Researcher: The target is a tRNA methyltransferase from Vulcanibacillus modesticaldus, possibly only one domain of it. The binder is a nanobody, numbered sequentially along its chain.
Target sequence: MNSKLNPITRKFVNQRINTITPAELINLANQYHIPLSIEEAVNIIRILRKEKINIANKHQIMRLIKKIEKVVPPKTFKKIINLLKQF
Starting nanobody: QVQLQESGGGSVQAGGSLKLSCAASGRTFSEYIIGWFRQAPGQDREFVATINGRGDADYADSVKGRFTISRDNAKNTGYLQMNSLKPEDTAVYYCAAPRTAAVFAPNPKIYWGQGTQVTVSS
Where does the parent sit?

Modeller: Mostly on the target's helical stretch from I8 to Y32, with K52 and F87 at the edges. In the binder, I33, A96, P98 and I110 lean on the target's greasy F12. CDR2 is more polar: R54 pairs with E24, and D58 with K52. In CDR3, F104 reaches V13, R16, I17 and L28, while P106 covers F87. All of this, poses and binding outcomes alike, comes from computation, not from experiments.

Researcher: Start in CDR1, with I33W + I34M. I33 rests on the target's F12, and I34 only grazes it. What happens?

Modeller: The mutant is predicted to bind much worse, so the parent stays. The model cannot place it reliably, leaving no new contacts to read. Tryptophan is far bulkier than isoleucine and may not fit against F12, but the two swaps are not separated.

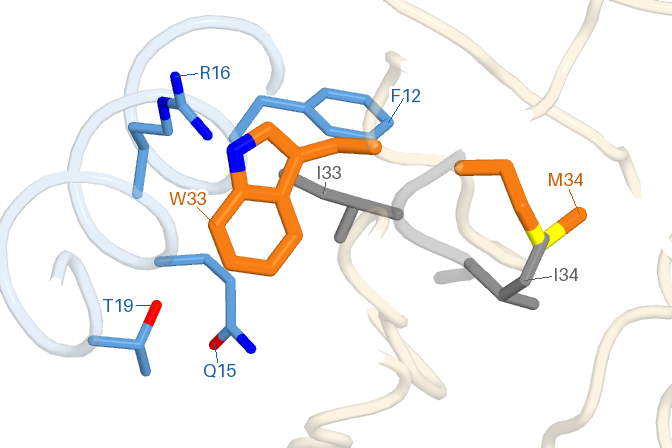
I33W + I34M near the target's F12, Q15, R16 and T19, with the old side chains gray, the new ones orange and the target's residues blue. In every panel, a dashed line is a polar contact in that particular model; a bond that most other predictions lack is treated as absent in the text.

Researcher: Next, D56Y + A96M. D56 is in CDR2, where its backbone hydrogen-bonds to the target's Q15 and its side chain lies on T19. A96, in CDR3, touches F12.

Modeller: This one is strongly disfavored by the calculation, and the parent is kept. Again there is no trustworthy pose. Both swaps put a much larger side chain into a contact made by a small one, which may be the trouble, though either could be responsible.

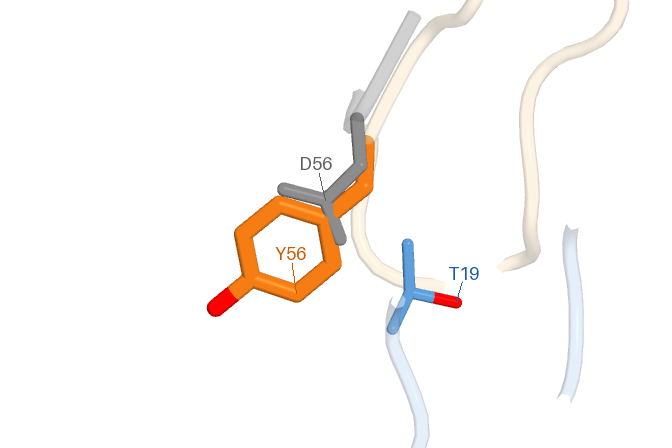
D56Y beside the target's T19.

Researcher: What about T50E + V103L? T50 in CDR2 touches the target's F12 and Q15; V103 in CDR3 touches F12, V13 and R16.

Modeller: It is inferior by the score, by a wide margin, so the parent stands. L103 keeps all three of V103's contacts, whereas E50 keeps Q15 but loses F12. The binder's D58 also gains a salt bridge with K11, and K64 is no longer crowded by the like-charged K52. Those apparent gains don't rescue it. A charged glutamate probably suits greasy F12 less well than threonine does.

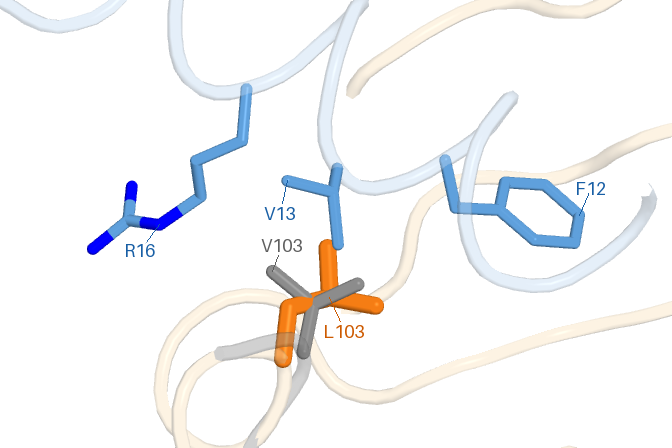
V103L against the target's F12, V13 and R16.

Researcher: Staying in CDR2: I51R + D58Y. I51 lightly brushes the target's Q15, and D58 forms the salt bridge with K52.

Modeller: Affinity is expected to be greatly reduced, and the parent is unchanged. Y58 gives up the salt bridge but lies against Q15, T19 and K52, while R51 still only brushes Q15. The contacts don't explain so large a drop, and the pair can't be untangled.

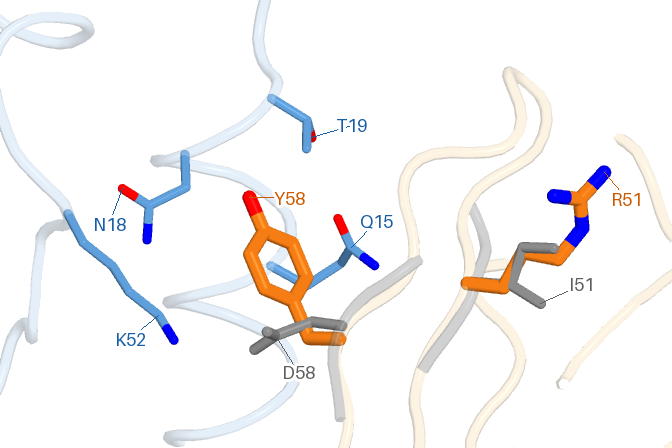
I51R + D58Y near the target's Q15, N18, T19 and K52.

Researcher: Then R54K + A96V. R54's side chain hydrogen-bonds to the backbone of the target's T19 and pairs with E24. Lysine would keep the positive charge.

Modeller: Even so, the mutant underperforms badly in silico, and the parent remains. No dependable pose emerges, so the fate of those bonds is unknown. Charge alone may not replace what arginine does here, but A96V, which enlarges a residue touching F12, could also be at fault.

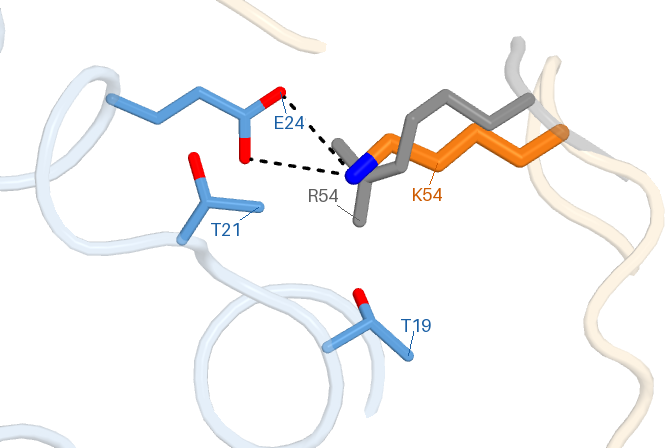
R54K near the target's T19, T21 and E24.

Researcher: How about two tryptophans in CDR3, P98W + P106W? P98 meets the target's F12, and P106 meets F87.

Modeller: The calculation disfavors them heavily; the parent holds. Locally they look productive: W98 touches F12 and V13, and W106 packs against F87 while its side chain hydrogen-bonds to that residue's backbone. Elsewhere, the binder's T50 loses Q15 and V103 loses F12. Such bulky side chains may disturb their neighbors, at a cost the new contacts don't repay.

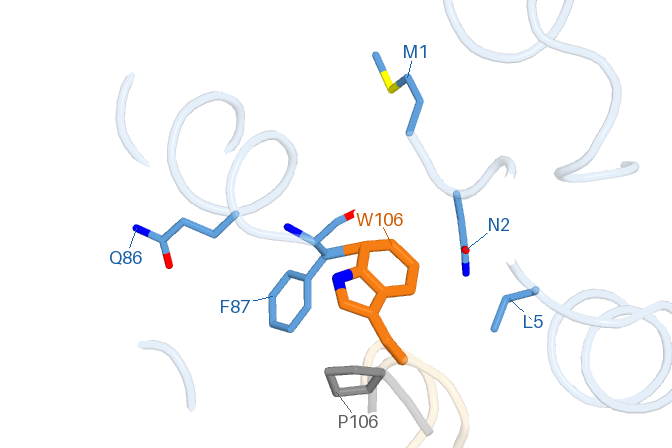
P106W near the target's M1, N2, L5, Q86 and F87.

Researcher: Try T50I + F104Y. F104 packs against the target's M1, V13, R16, I17 and L28.

Modeller: The mutant is predicted to bind worse, though the drop is smaller than the earlier ones, and the parent stays. I50 keeps both F12 and Q15. Y104 keeps everything except M1. Tyrosine's hydroxyl may be unwelcome in a largely greasy pocket, but T50I could contribute too.

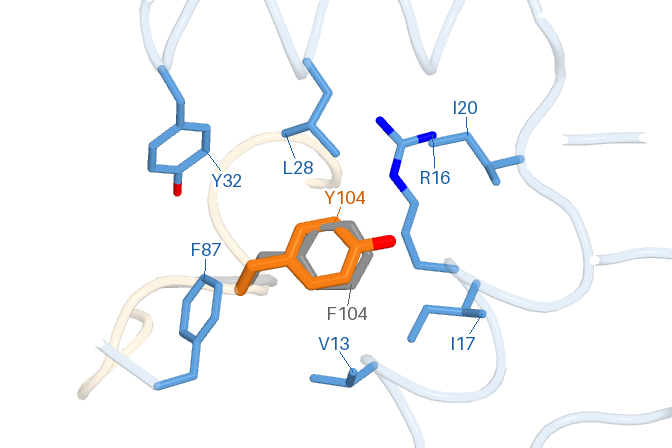
F104Y among the target's V13, R16, I17, I20, L28, Y32 and F87.

Researcher: And F104Y with a different partner, P98V + F104Y?

Modeller: Far inferior by the score, so the parent is retained. V98 still touches the target's F12, but Y104 now loses both M1 and I17. The binder's I110 also lets go of F12, and R54 ends up near the like-charged R16. Tyrosine at 104 has now appeared in two weaker mutants, each time with company.

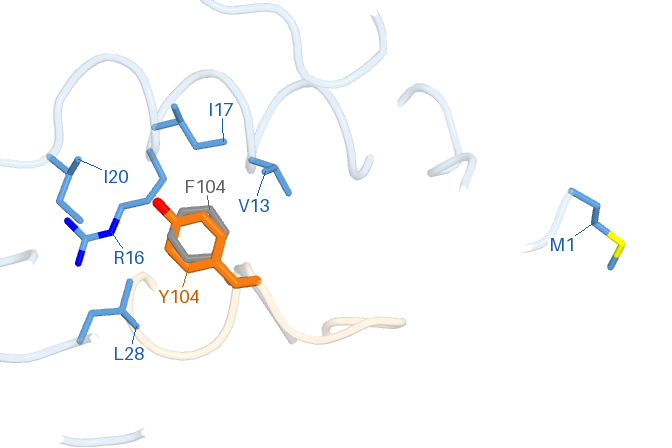
F104Y among the target's M1, V13, R16, I17, I20 and L28.

Researcher: R54I + I110T removes the arginine's charge and makes position 110, which rests on the target's F12, more polar. The result?

Modeller: A large predicted loss of affinity; the parent is kept. The model finds no reliable placement. Isoleucine cannot form a salt bridge with the target's E24, and threonine is less greasy against F12, so either swap could plausibly hurt.

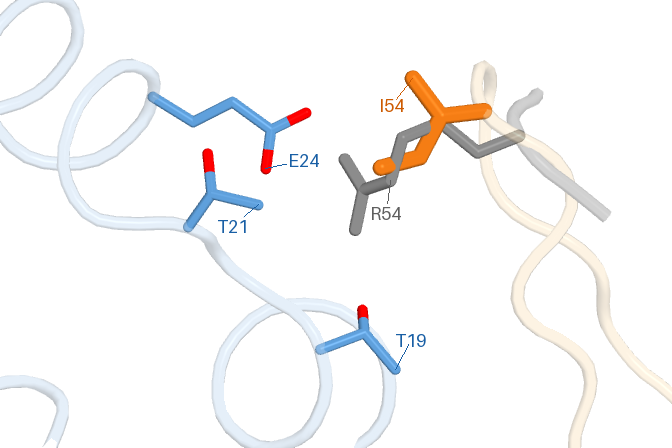
R54I near the target's T19, T21 and E24.

Researcher: Now T100A + F104M. T100 touches the target's R16, and F104 fills the pocket we discussed.

Modeller: This mutant outperforms the parent in silico and becomes the new parent. A100 still touches R16 and adds a backbone hydrogen bond to it, while the binder's T50 gains one to Q15. Yet M104 is left with only R16, and V103 loses V13. The added hydrogen bonds may help, but the contact changes are mixed and neither swap is tested alone.

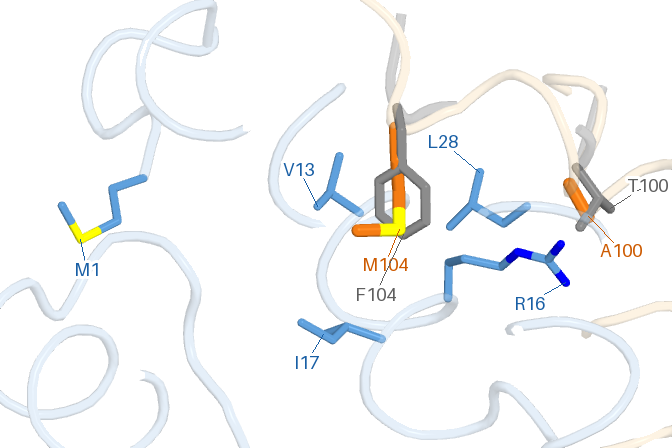
T100A + F104M near the target's M1, V13, R16, I17 and L28.

Researcher: On that parent, D58E + P106I?

Modeller: The swaps are expected to reduce affinity, so A100 and M104 stay in an otherwise unchanged parent. E58 preserves the salt bridge with the target's K52, and I106 still covers F87. V103 regains V13, but T50 loses its hydrogen bond to Q15. That loss may matter; the swapped positions themselves show no obvious fault.

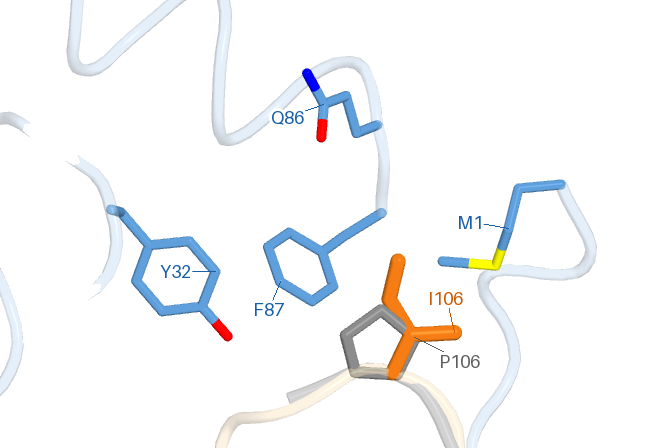
P106I near the target's M1, Y32, Q86 and F87.

Researcher: D58F + A105S gives up the salt bridge with K52 altogether. A105 only skims the target's Y32 and F87.

Modeller: The calculation favors it, and both swaps are carried forward. F58 spreads over Q15, N18, T19 and K52, and S105 skims the same two residues as before. The binder's F37 also reaches K11, and M104's backbone hydrogen-bonds to Y32. Broad aromatic packing may more than repay the lost charge pair, although A105S came along with it.

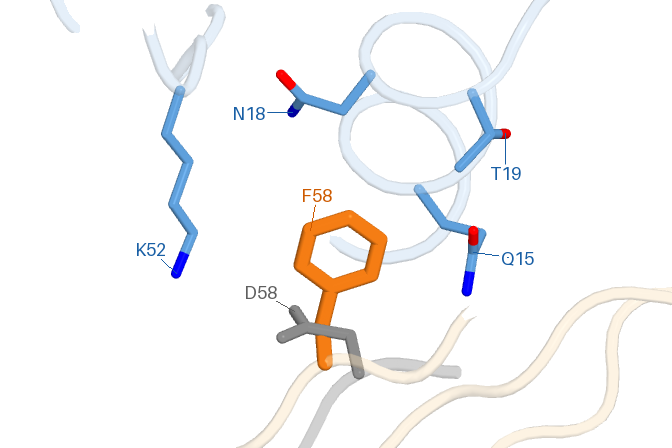
D58F near the target's Q15, N18, T19 and K52.

Researcher: With F58 in the parent, what does I33F + F58N do? I33 now touches the target's F12 and Q15.

Modeller: It is predicted to bind far worse, and the parent stays. No credible pose is available. Asparagine is smaller and lacks the aromatic ring that covers Q15, N18, T19 and K52, while phenylalanine enlarges position 33. Either may contribute.

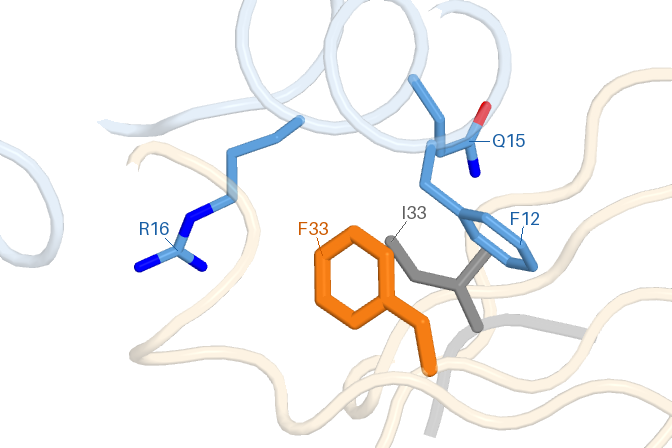
I33F near the target's F12, Q15 and R16.

Researcher: P106D + I110L puts a charge by the target's F87 and reshapes the contact with F12.

Modeller: It is inferior by the score, and the parent is unchanged. L110 keeps F12, and V103 picks up V13, but D106 only grazes F87 and Y32. A charged aspartate is probably a poorer match for greasy F87 than proline is.

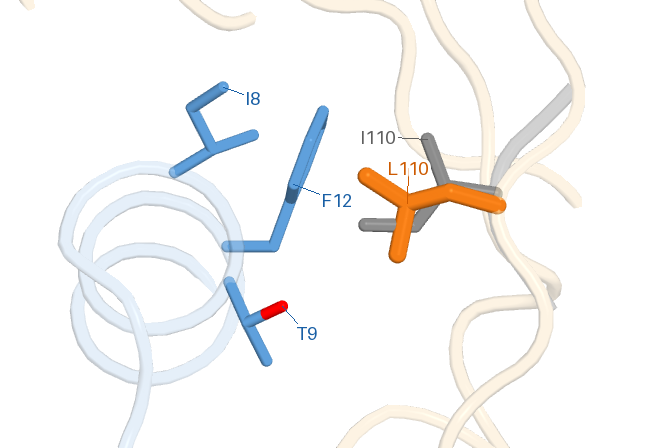
I110L near the target's I8, T9 and F12.

Researcher: And G35L + P106E? G35 sits in CDR1, barely reaching the target's F12.

Modeller: Affinity is expected to fall sharply, so the parent remains. The pose cannot be trusted. Glutamate puts a charge where proline met F87, and leucine adds bulk at a glycine; the data don't say which matters more.

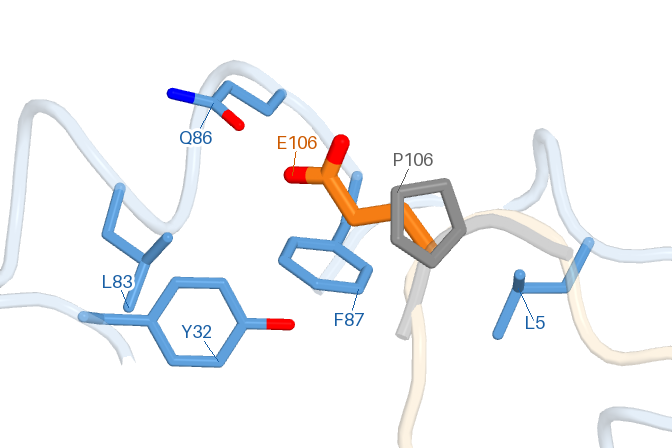
P106E, laid onto the earlier design's pose, near the target's L5, Y32, L83, Q86 and F87.

Researcher: A101S + M104F restores the original phenylalanine. A101 lightly touches the target's R16 and Q31; M104 packs on V13, R16 and L28, with its backbone bonded to Y32.

Modeller: The mutant underperforms the parent, which is kept. F104 regains I17 and keeps V13, R16 and L28, but the backbone hydrogen bond to Y32 disappears. S101 loses its light touch on Q31. The missing hydrogen bond may outweigh the extra packing, with A101S as a possible contributor.

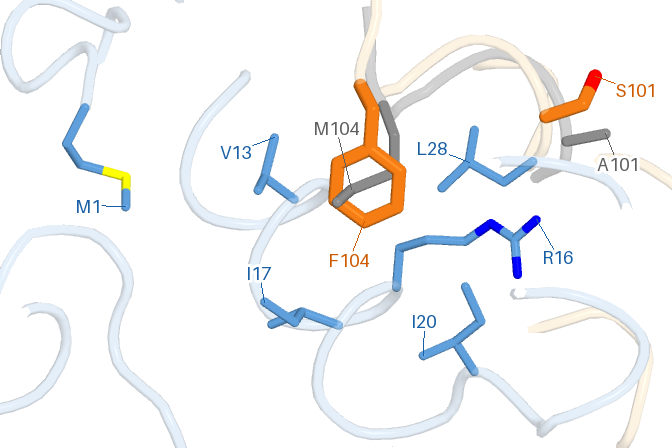
A101S + M104F near the target's M1, V13, R16, I17, I20 and L28.

Researcher: Which design does that leave on top?

Modeller: The parent carrying D58F, T100A, F104M and A105S, which is predicted to bind far better than the start.
Best design: QVQLQESGGGSVQAGGSLKLSCAASGRTFSEYIIGWFRQAPGQDREFVATINGRGDAFYADSVKGRFTISRDNAKNTGYLQMNSLKPEDTAVYYCAAPRAAAVMSPNPKIYWGQGTQVTVSS

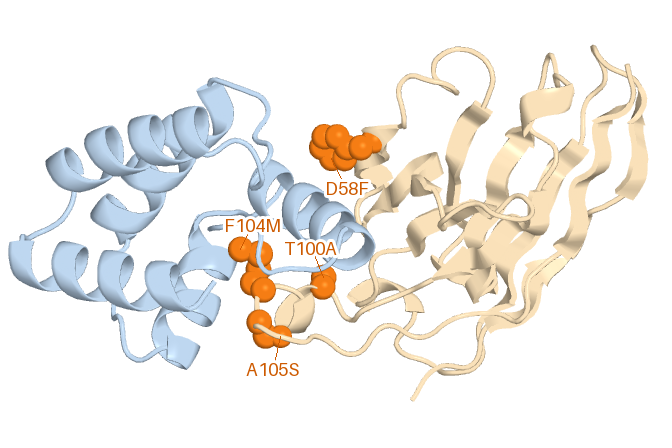
The whole complex, target pale blue and binder pale orange, with the side chains that differ from the start as orange spheres.

Researcher: So what does this target want from a binder?

Modeller: The predictions favor these choices, though every swap was tested in a pair.

Around the target's F12, they favor compact, mostly greasy side chains: I33, A96, P98 and I110. Every mutant that changed one of them scored lower, including those with larger aromatics at 33 or 98. T50 also belongs here; neither glutamate nor isoleucine appeared in a better mutant.

Near T19 and E24, keep R54. Mutants with lysine or isoleucine there both fell far behind.

Beside K52, a broad aromatic at 58 looks promising. Phenylalanine arrived in a winning pair, and the mutant replacing it with asparagine lost badly. Tyrosine also fell in a losing pair, so an aromatic ring alone is no guarantee.

By V13, R16 and L28, methionine at 104 has the steadiest support: the mutant introducing it gained, and the one restoring phenylalanine lost. Both tyrosine mutants lost too.

Against F87, keep P106. Mutants with tryptophan, isoleucine, aspartate or glutamate there all scored lower. Above all, avoid judging a swap by its contact count: the two tryptophans added contacts and still lost heavily.